Mutating a nanobody against a Paracoccus DUF2849 protein

The target is a DUF2849 domain-containing protein from an unclassified Paracoccus.

Target sequence: MARATHHIVTASDLRSGEVVYLTARNDWSVRMCDAQVMDAPDAAAASLAWAELQQADIVGPYLTSVQVQQGHAAPDHFREAFRATGPSNRFHGKQERA

Starting nanobody, numbered sequentially along the chain: QVQLVEYGGGSVQAGGYLRLSCVASGSSFSSYLMGWYRQAPGKERELVASILSPSNTNYADSVKGRFTISRDNAKNTVYLQMNSLKPEDTAVYYCAAMDYSTLRWSYWGQGTQVTVSS

A model of the two together, with the target as the first chain:
């Protein structure tokens, strides 16, 4: 039996370069836990097409798979875990002070 | 798998109209997300409009109110009605379909030229 697949839309913010995630409010968050999780492929495809039209705000939107933990998106693959917690998404400036 | 063929391109004066058609062959047309892209010379290809269903359509801001995407699943055809054409609409227009197994725009037509003269 195939497992249900959970998808989110992710991109890079055009100005800051930060990793961002499409929310249910059609805005962008730096936190993966704020992402709208989609289980139906047609809903996922439609959200990606909408995101591709937001070229004034973001760059390179794509769908990626996630797990759901306590009702929120969480990394399904360690590459997405690294991307979500990498230098572009950690405390800006803290590495400079530490 | 799906094969896509565009029809209806041509030359028109500014303020004119054209209707593009995209005929799909292959299985499951009714379940595909369909889109129209365009590429002007020296520019990157851009999504212009997408359609999942009559109530689920999206448009680039540059074409809202002027272009209408529609589909006829019985004829396996997607349309782009282009009204109030402007010279900046000049481009090669491509029909595309999303492959749900990869979640990418994997199926593309050959493109049809639209030229709008001032």
């Amino acid at each position: 039996m195939a497992r249900a697949t959970h998808h989110i839309v992710t991109a890079s913010d055009l100005r800051s370069g930060e990793v961002v995630y499409l929310t249910a409010r059609n805005d962008w968050s730096v936190r993966m836990c704020d992402a709208q999780v989609m289980d139906a492929p047609d809903a996922a495809a439609a959200s990606l097409a909408w995101a591709e039209l937001q070229q004034a705000d973001i760059v390179g939107p794509y769908l990626t798979s996630v797990q759901v933990q306590q009702g929120h998106a969480a990394p399904d693959h360690f590459r997405e875990a690294f991307r979500a917690t990498g230098p572009s998404n950690r405390f800006h400036g803290k590495q400079e002070r530490a | 798998q799906v094969q896509l063929v565009e029809y209806g391109g041509g030359s028109v004066q500014a303020g004119g109209y054209l209707r593009l058609s995209c005929v799909a062959s292959g299985s499951s047309f009714s379940s595909y997300l369909m889109g129209w892209y365009r590429q002007a010379p020296g520019k990157e290809r851009e999504l212009v409009a997408s359609i999942l269903s009559p109530s689920n359509t999206n448009y680039a801001d540059s074409v809202k109110g002027r272009f209408t995407i529609s589909r006829d699943n019985a004829k396996n055809t997607v349309y782009l009605q282009m009204n109030s054409l402007k010279p900046e609409d000049t481009a090669v227009y491509y029909c595309a379909a999303m492959d749900y197994s990869t979640l990418r725009w994997s199926y593309w037509g050959q493109g049809t030229q639209v030229t709008v003269s001032s």

The structures and binding effects here are all model predictions, and experiments might show something different.

Candidate 1. Tyr59Ile replaces a binder CDR2 residue that only grazes target Leu53. In this variant, the binder's predicted hold on the target is weaker. The model cannot place it reliably, and so light a contact doesn't explain the loss. The starting design stays the incumbent.

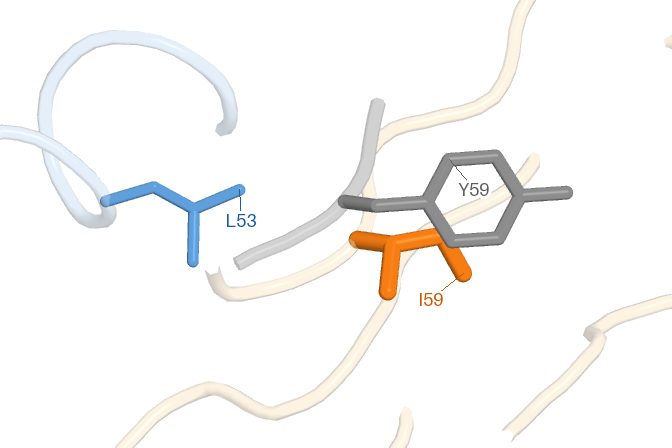
Tyr59Ile near target Leu53, with the old side chain gray, the new one orange and target residues blue. The close-ups each come from a single predicted structure, whose polar contacts are dashed; the text follows the consensus of the predictions, so the two can differ.

Candidate 2. Ser50Arg changes a CDR2 residue that brushes target Ala49, while Tyr100Asp removes a CDR3 ring resting on target Pro41, Asp42 and Ala45. For predicted binding, the pair is very harmful. No dependable pose emerges. Asp100 might repel target Asp42, and Arg50 brings charge to a nonpolar patch, so either could be responsible.

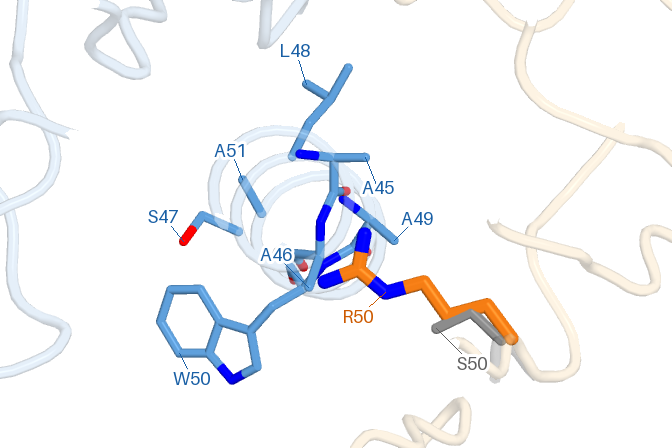
Ser50Arg by target residues Ala45 through Ala51, overlaid on the earlier design's pose.

Candidate 3. Tyr100Val alone replaces the ring that covers target Pro41, Asp42 and Ala45. Here's what it does to this binder: it lowers predicted affinity. The new contacts are uncertain, but valine is short and branched, and probably cannot cover this end of the target helix as a flat ring does.

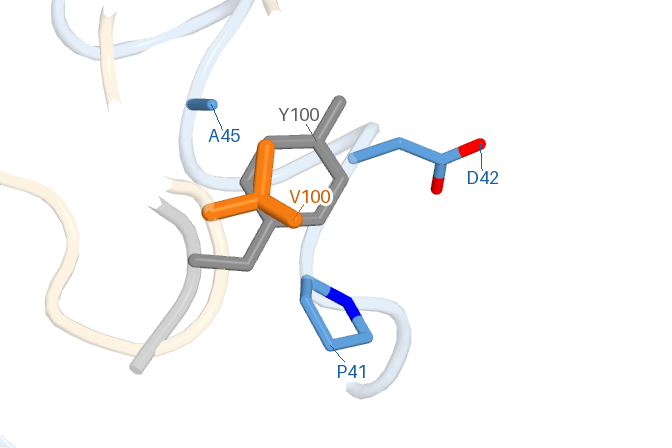
Tyr100Val with target Pro41, Asp42 and Ala45.

Candidate 4. Leu33His changes the CDR1 residue lying against target Ala45, and Asn58His the CDR2 residue against target Trp50. For this variant, computed affinity relative to the incumbent falls steeply, with no trustworthy pose. A polar ring may be a poor partner for alanine's methyl group, though the two histidines can't be judged separately.

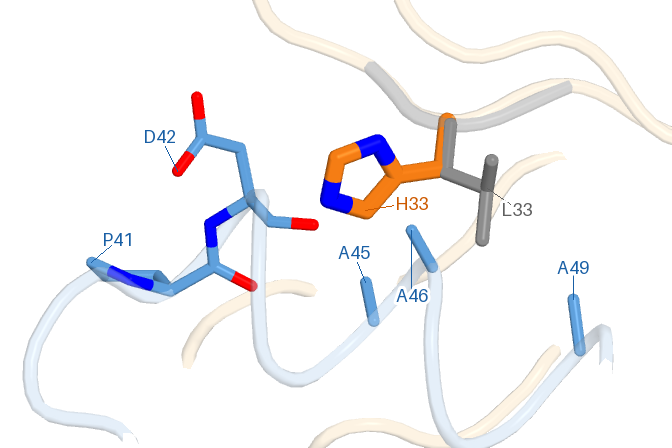
Leu33His among target Pro41, Asp42, Ala45, Ala46 and Ala49, overlaid on the earlier pose.

Candidate 5. Leu33Glu swaps the binder's leucine on target Ala45 for an acid, and Trp105Val replaces the CDR3 residue that hydrogen-bonds to target Glu52. The predicted outcome for target engagement is a large loss. The binding mode is unresolved. Valine's side chain cannot donate that hydrogen bond, and burying glutamate against alanine is probably costly too.

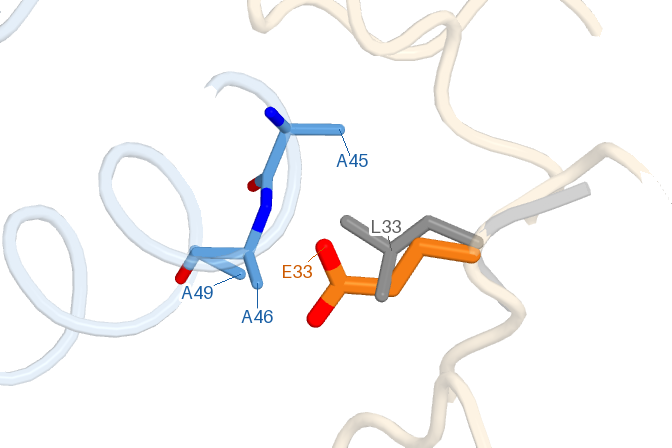
Leu33Glu facing target Ala45, Ala46 and Ala49, overlaid on the earlier pose.

Candidate 6. Leu33Phe enlarges the side chain on target Ala45, and Asn58Ala trims the one on target Trp50. With both in place, the binder is predicted to underperform the incumbent. Its placement is uncertain. Phenylalanine stays hydrophobic but may be too bulky here, or the shortening at position 58 may be what hurts.

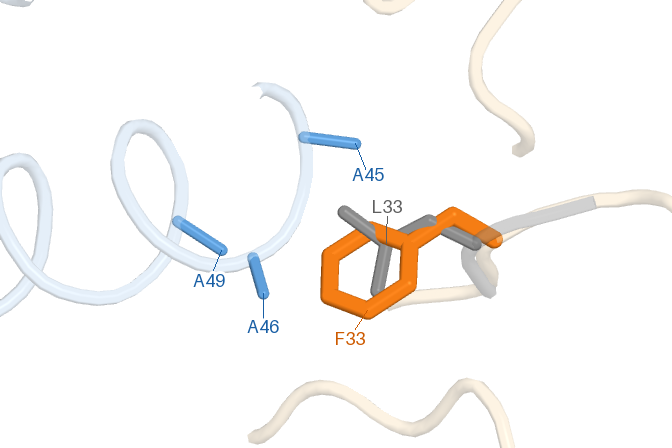
Leu33Phe with target Ala45, Ala46 and Ala49.

Candidate 7. Met98Phe changes a CDR3 residue touching target Ala45 and Leu48, and Tyr100Arg replaces the ring over target Pro41, Asp42 and Ala45. In this variant, the modelled hold on the target is much weaker. Arginine could in principle pair with Asp42, but there is no reliable pose to support that. Losing the tyrosine ring and stiffening position 98 are both plausible costs.

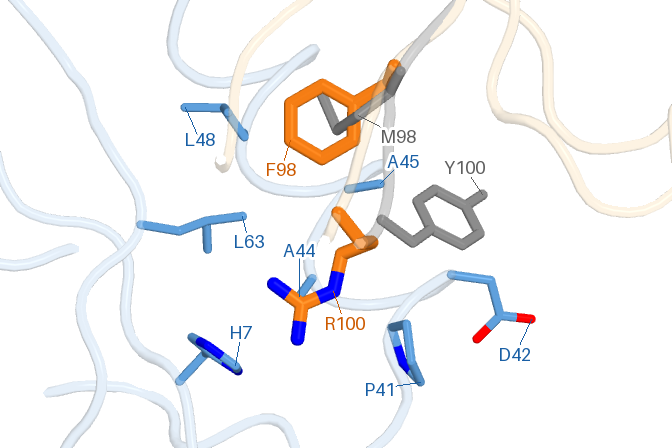
Tyr100Arg and Met98Phe near target Pro41, Asp42, Ala45 and Leu48, overlaid on the earlier pose.

Candidate 8. Leu33Glu and Tyr100Gly alter two binder residues that share target Ala45, with the tyrosine also reaching Pro41 and Asp42. For predicted binding, the combination is severely harmful, and the model settles on no clear arrangement. Ala45 likely loses nonpolar cover from two sides, with a charge on one and no side chain on the other.

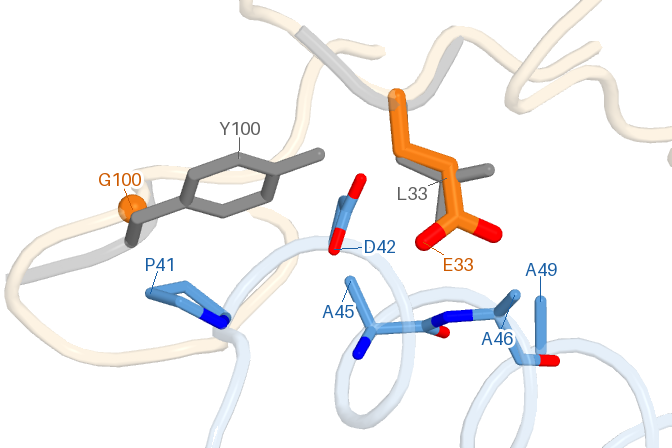
Leu33Glu and Tyr100Gly around target Pro41, Asp42, Ala45, Ala46 and Ala49, overlaid on the earlier pose.

Candidate 9. Asn58Asp turns the binder's amide beside target Trp50 into a carboxylate. This sharply lowers predicted affinity and leaves the pose in doubt. Since the size hardly changes, charge is the likely problem: this target helix already carries acidic residues and offers no positive partner.

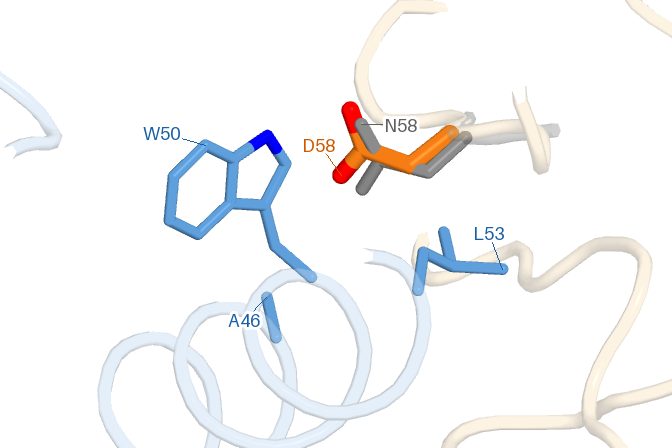
Asn58Asp near target Ala46, Trp50 and Leu53.

Candidate 10. Asn56Ser and Asn58Ser shorten two CDR2 residues, the first skimming target Ala46 and the second resting on target Trp50. Predicted affinity relative to the incumbent rises. Ser56 still skims Ala46, Ser58 lightly touches Trp50 and Leu53, and binder Leu103 loses its contact with target His7. These contacts don't explain the gain, and neither serine can take sole credit. Both carry forward in the new incumbent.

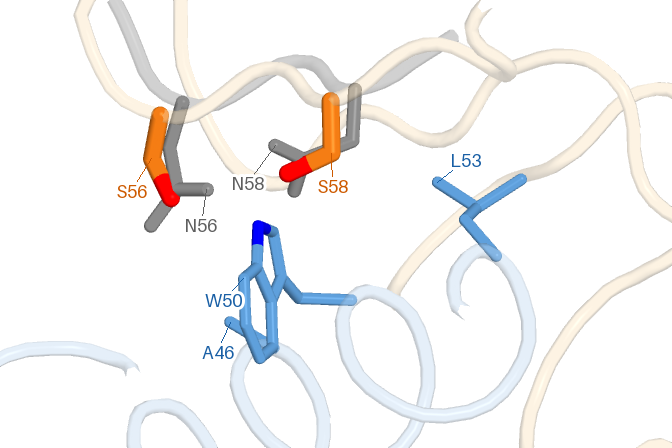
Asn58Ser and Asn56Ser with target Ala46, Trp50 and Leu53.

Candidate 11. Leu52Tyr changes the CDR2 residue against target Asp42, and Tyr100His the ring on target Pro41, Asp42 and Ala45. The computed outcome for engagement is a heavy loss, without a credible pose. Histidine is smaller and more polar than tyrosine and may cover the proline poorly, while Tyr52 may crowd the same end of the helix.

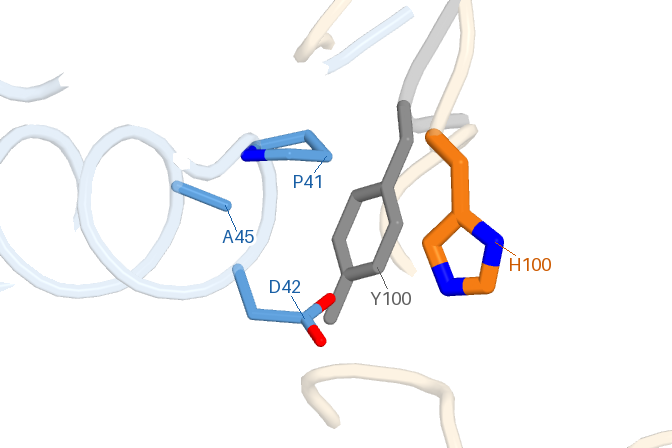
Tyr100His with target Pro41, Asp42 and Ala45.

Candidate 12. Leu52Val and Tyr100Lys revisit those two binder positions, both of which touch target Asp42. With them in place, the binder falls far short of the incumbent in the predictions. The contacts can't be established. As in the arginine variant, a positive charge near Asp42 doesn't rescue a design lacking the ring, though the shorter Val52 may share the blame.

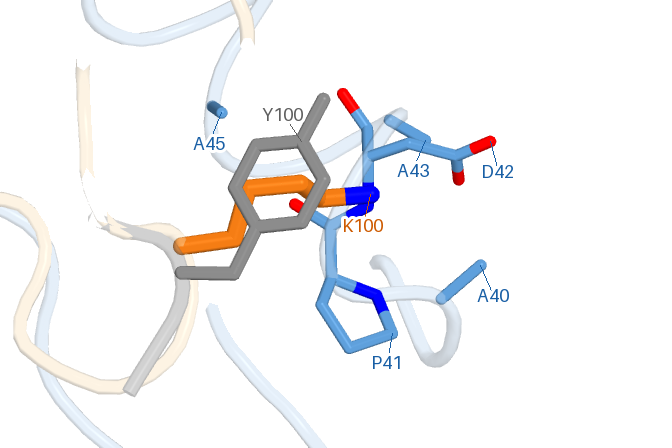
Tyr100Lys by target Ala40, Pro41, Asp42, Ala43 and Ala45, overlaid on the earlier pose.

Candidate 13. Leu33Trp enlarges the residue on target Ala45, and Leu103Tyr enlarges a CDR3 residue that now touches target Ala45 and Leu63. In this variant, the expected hold on the target is far weaker. No convincing pose is found. Crowding by Trp33 would fit the earlier Phe33 result, but this pair says little about Tyr103 by itself.

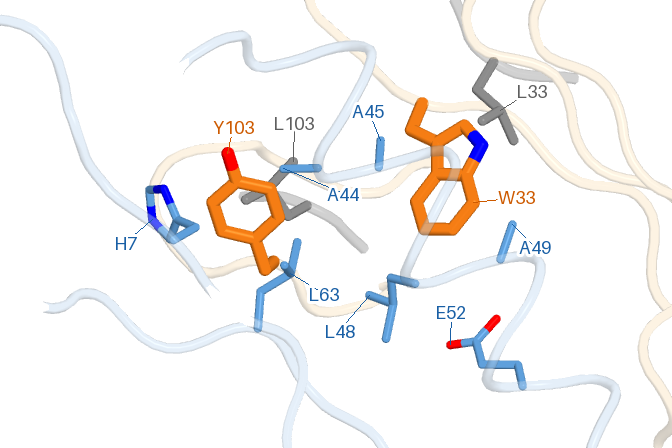
Leu103Tyr and Leu33Trp near target His7, Ala45, Leu48, Ala49 and Leu63.

Candidate 14. Ser50Ala removes the hydroxyl from the residue brushing target Ala49, and Met98Ile branches the side chain on target Ala45. For modelled binding, the pair is harmful, and the binder's position is uncertain. Isoleucine may fit less easily than flexible methionine, although its effect isn't isolated.

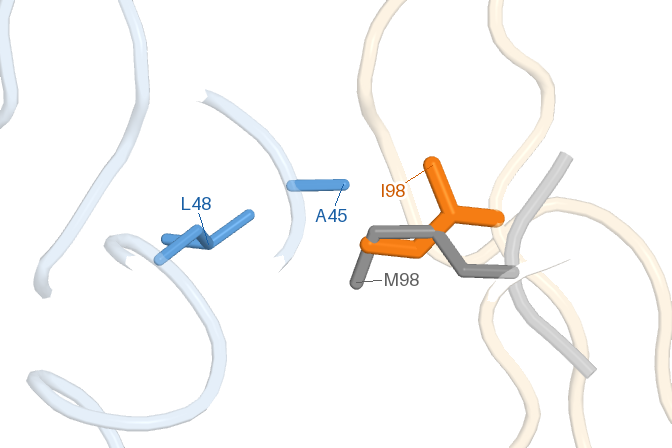
Met98Ile with target Ala45 and Leu48.

Candidate 15. Ser56Phe puts a large ring where the binder's serine just reaches target Ala46. It lowers predicted affinity by a wide margin and yields no reliable pose. Serine and asparagine are both accommodated here, so this spot in CDR2 probably favors a small polar residue.

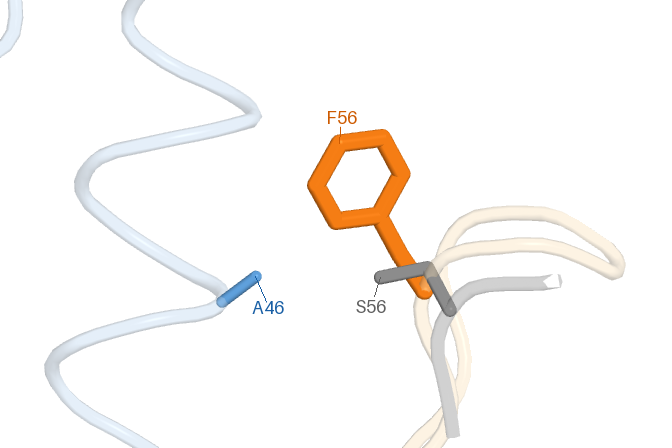
Ser56Phe beside target Ala46.

Candidate 16. Ser50Tyr puts a large ring where the binder's serine just reaches target Ala49. For this variant, predicted affinity relative to the incumbent rises. Tyr50 lies against target Ala49, Trp50 and Leu53, apparently filling space that serine left open above the small alanine. An uncharged ring suits that hydrophobic surface, and this design becomes the incumbent.

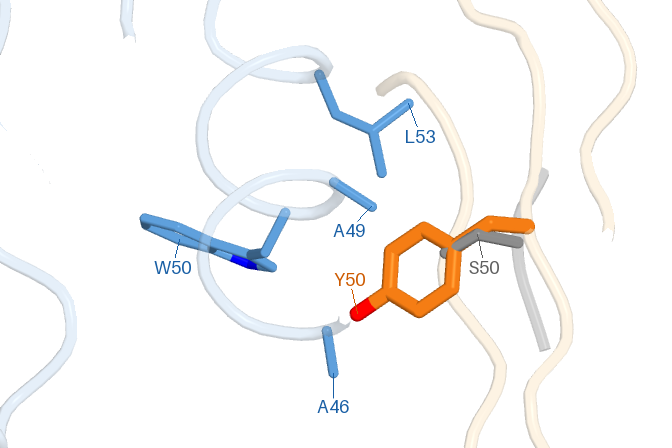
Ser50Tyr with target Ala46, Ala49, Trp50 and Leu53.

Candidate 17. Tyr50Ala cuts the binder's ring on target Ala49, Trp50 and Leu53 back to a methyl group. The predicted outcome for engagement is a large loss, and the pose is no longer well defined. Alanine presumably cannot span those three residues, which supports the packing explanation. Tyr50 stays.

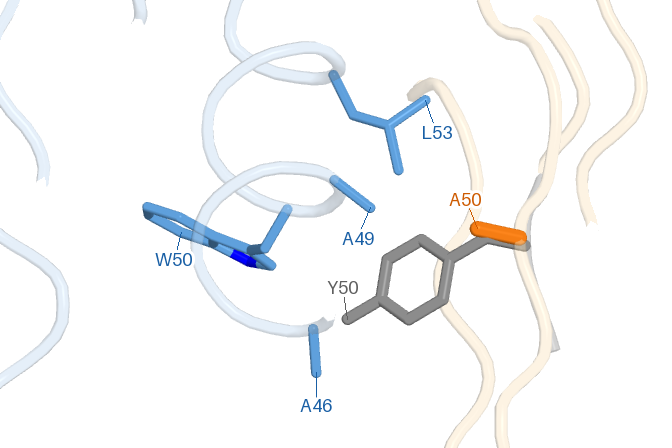
Tyr50Ala with target Ala46, Ala49, Trp50 and Leu53.

Candidate 18. Tyr100Phe drops the hydroxyl from the ring on target Pro41, Asp42 and Ala45, and Leu103Tyr replaces a leucine now touching target Ala44, Ala45 and Leu63. With both in place, the binder is predicted to outperform the incumbent. Phe100 keeps the same partners, while Tyr103 keeps leucine's and adds Pro41. Fuller coverage of the proline may be the reason, but neither mutation is tested alone. Both are kept, and the result suggests that Trp33 was the larger problem in candidate 13.

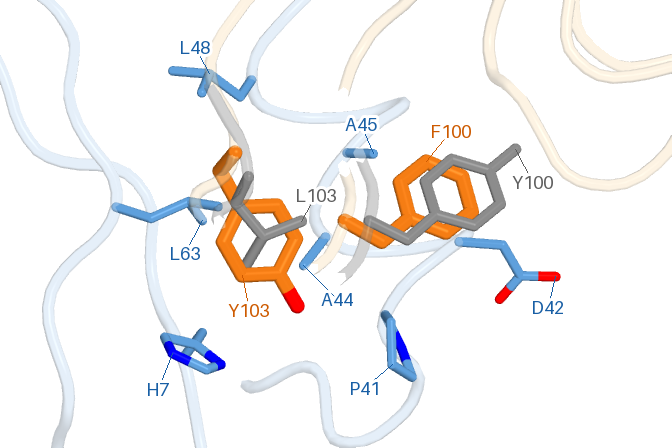
Leu103Tyr and Tyr100Phe near target Pro41, Asp42, Ala44, Ala45 and Leu63.

Candidate 18 is the best design overall, carrying Ser50Tyr, Asn56Ser, Asn58Ser, Tyr100Phe and Leu103Tyr. It is predicted to bind far better than the starting design, though the modelled interface is only moderately certain.

Final sequence: QVQLVEYGGGSVQAGGYLRLSCVASGSSFSSYLMGWYRQAPGKERELVAYILSPSSTSYADSVKGRFTISRDNAKNTVYLQMNSLKPEDTAVYYCAAMDFSTYRWSYWGQGTQVTVSS

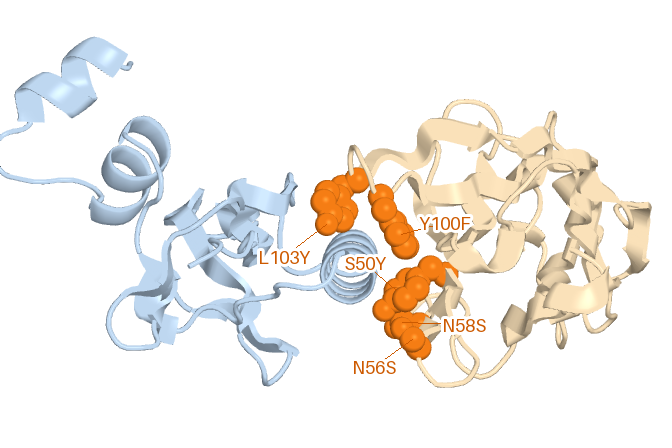
The final complex, with the target pale blue, the binder pale orange and the side chains that differ from the start as orange spheres.

The predictions favor uncharged, largely hydrophobic cover for the target's alanine-rich helix from Pro41 to Leu53. At the Pro41 end, that means a phenylalanine or tyrosine ring at binder position 100, with Tyr103 alongside it reaching target Leu63 on a strand. Farther along, they favor tyrosine at binder position 50, which in the final model lies on target Ala46, Ala49, Trp50 and Leu53 and hydrogen-bonds to the backbone of Ala46.

Medium-sized nonpolar side chains complete the cover: binder Leu33 and Met98 on target Ala45, and binder Leu52 on target Asp42. Every variant changing these three fares worse, although always with a second mutation present. Binder Tyr37 and Trp105 hydrogen-bond to target Glu52, and binder Leu47 touches target Ala49 and Leu53, so these look worth keeping, though the two framework residues are never varied.

On the binder, the predictions also favor small, neutral polar residues at 56 and 58 and the original tyrosine at 59. They argue against an acid at 58, a bulky ring at 56 and shrinking the rings at 50 or 100. On the less direct evidence of paired mutations, they also disfavor charge at 33, 50 or 100 and rings at 33.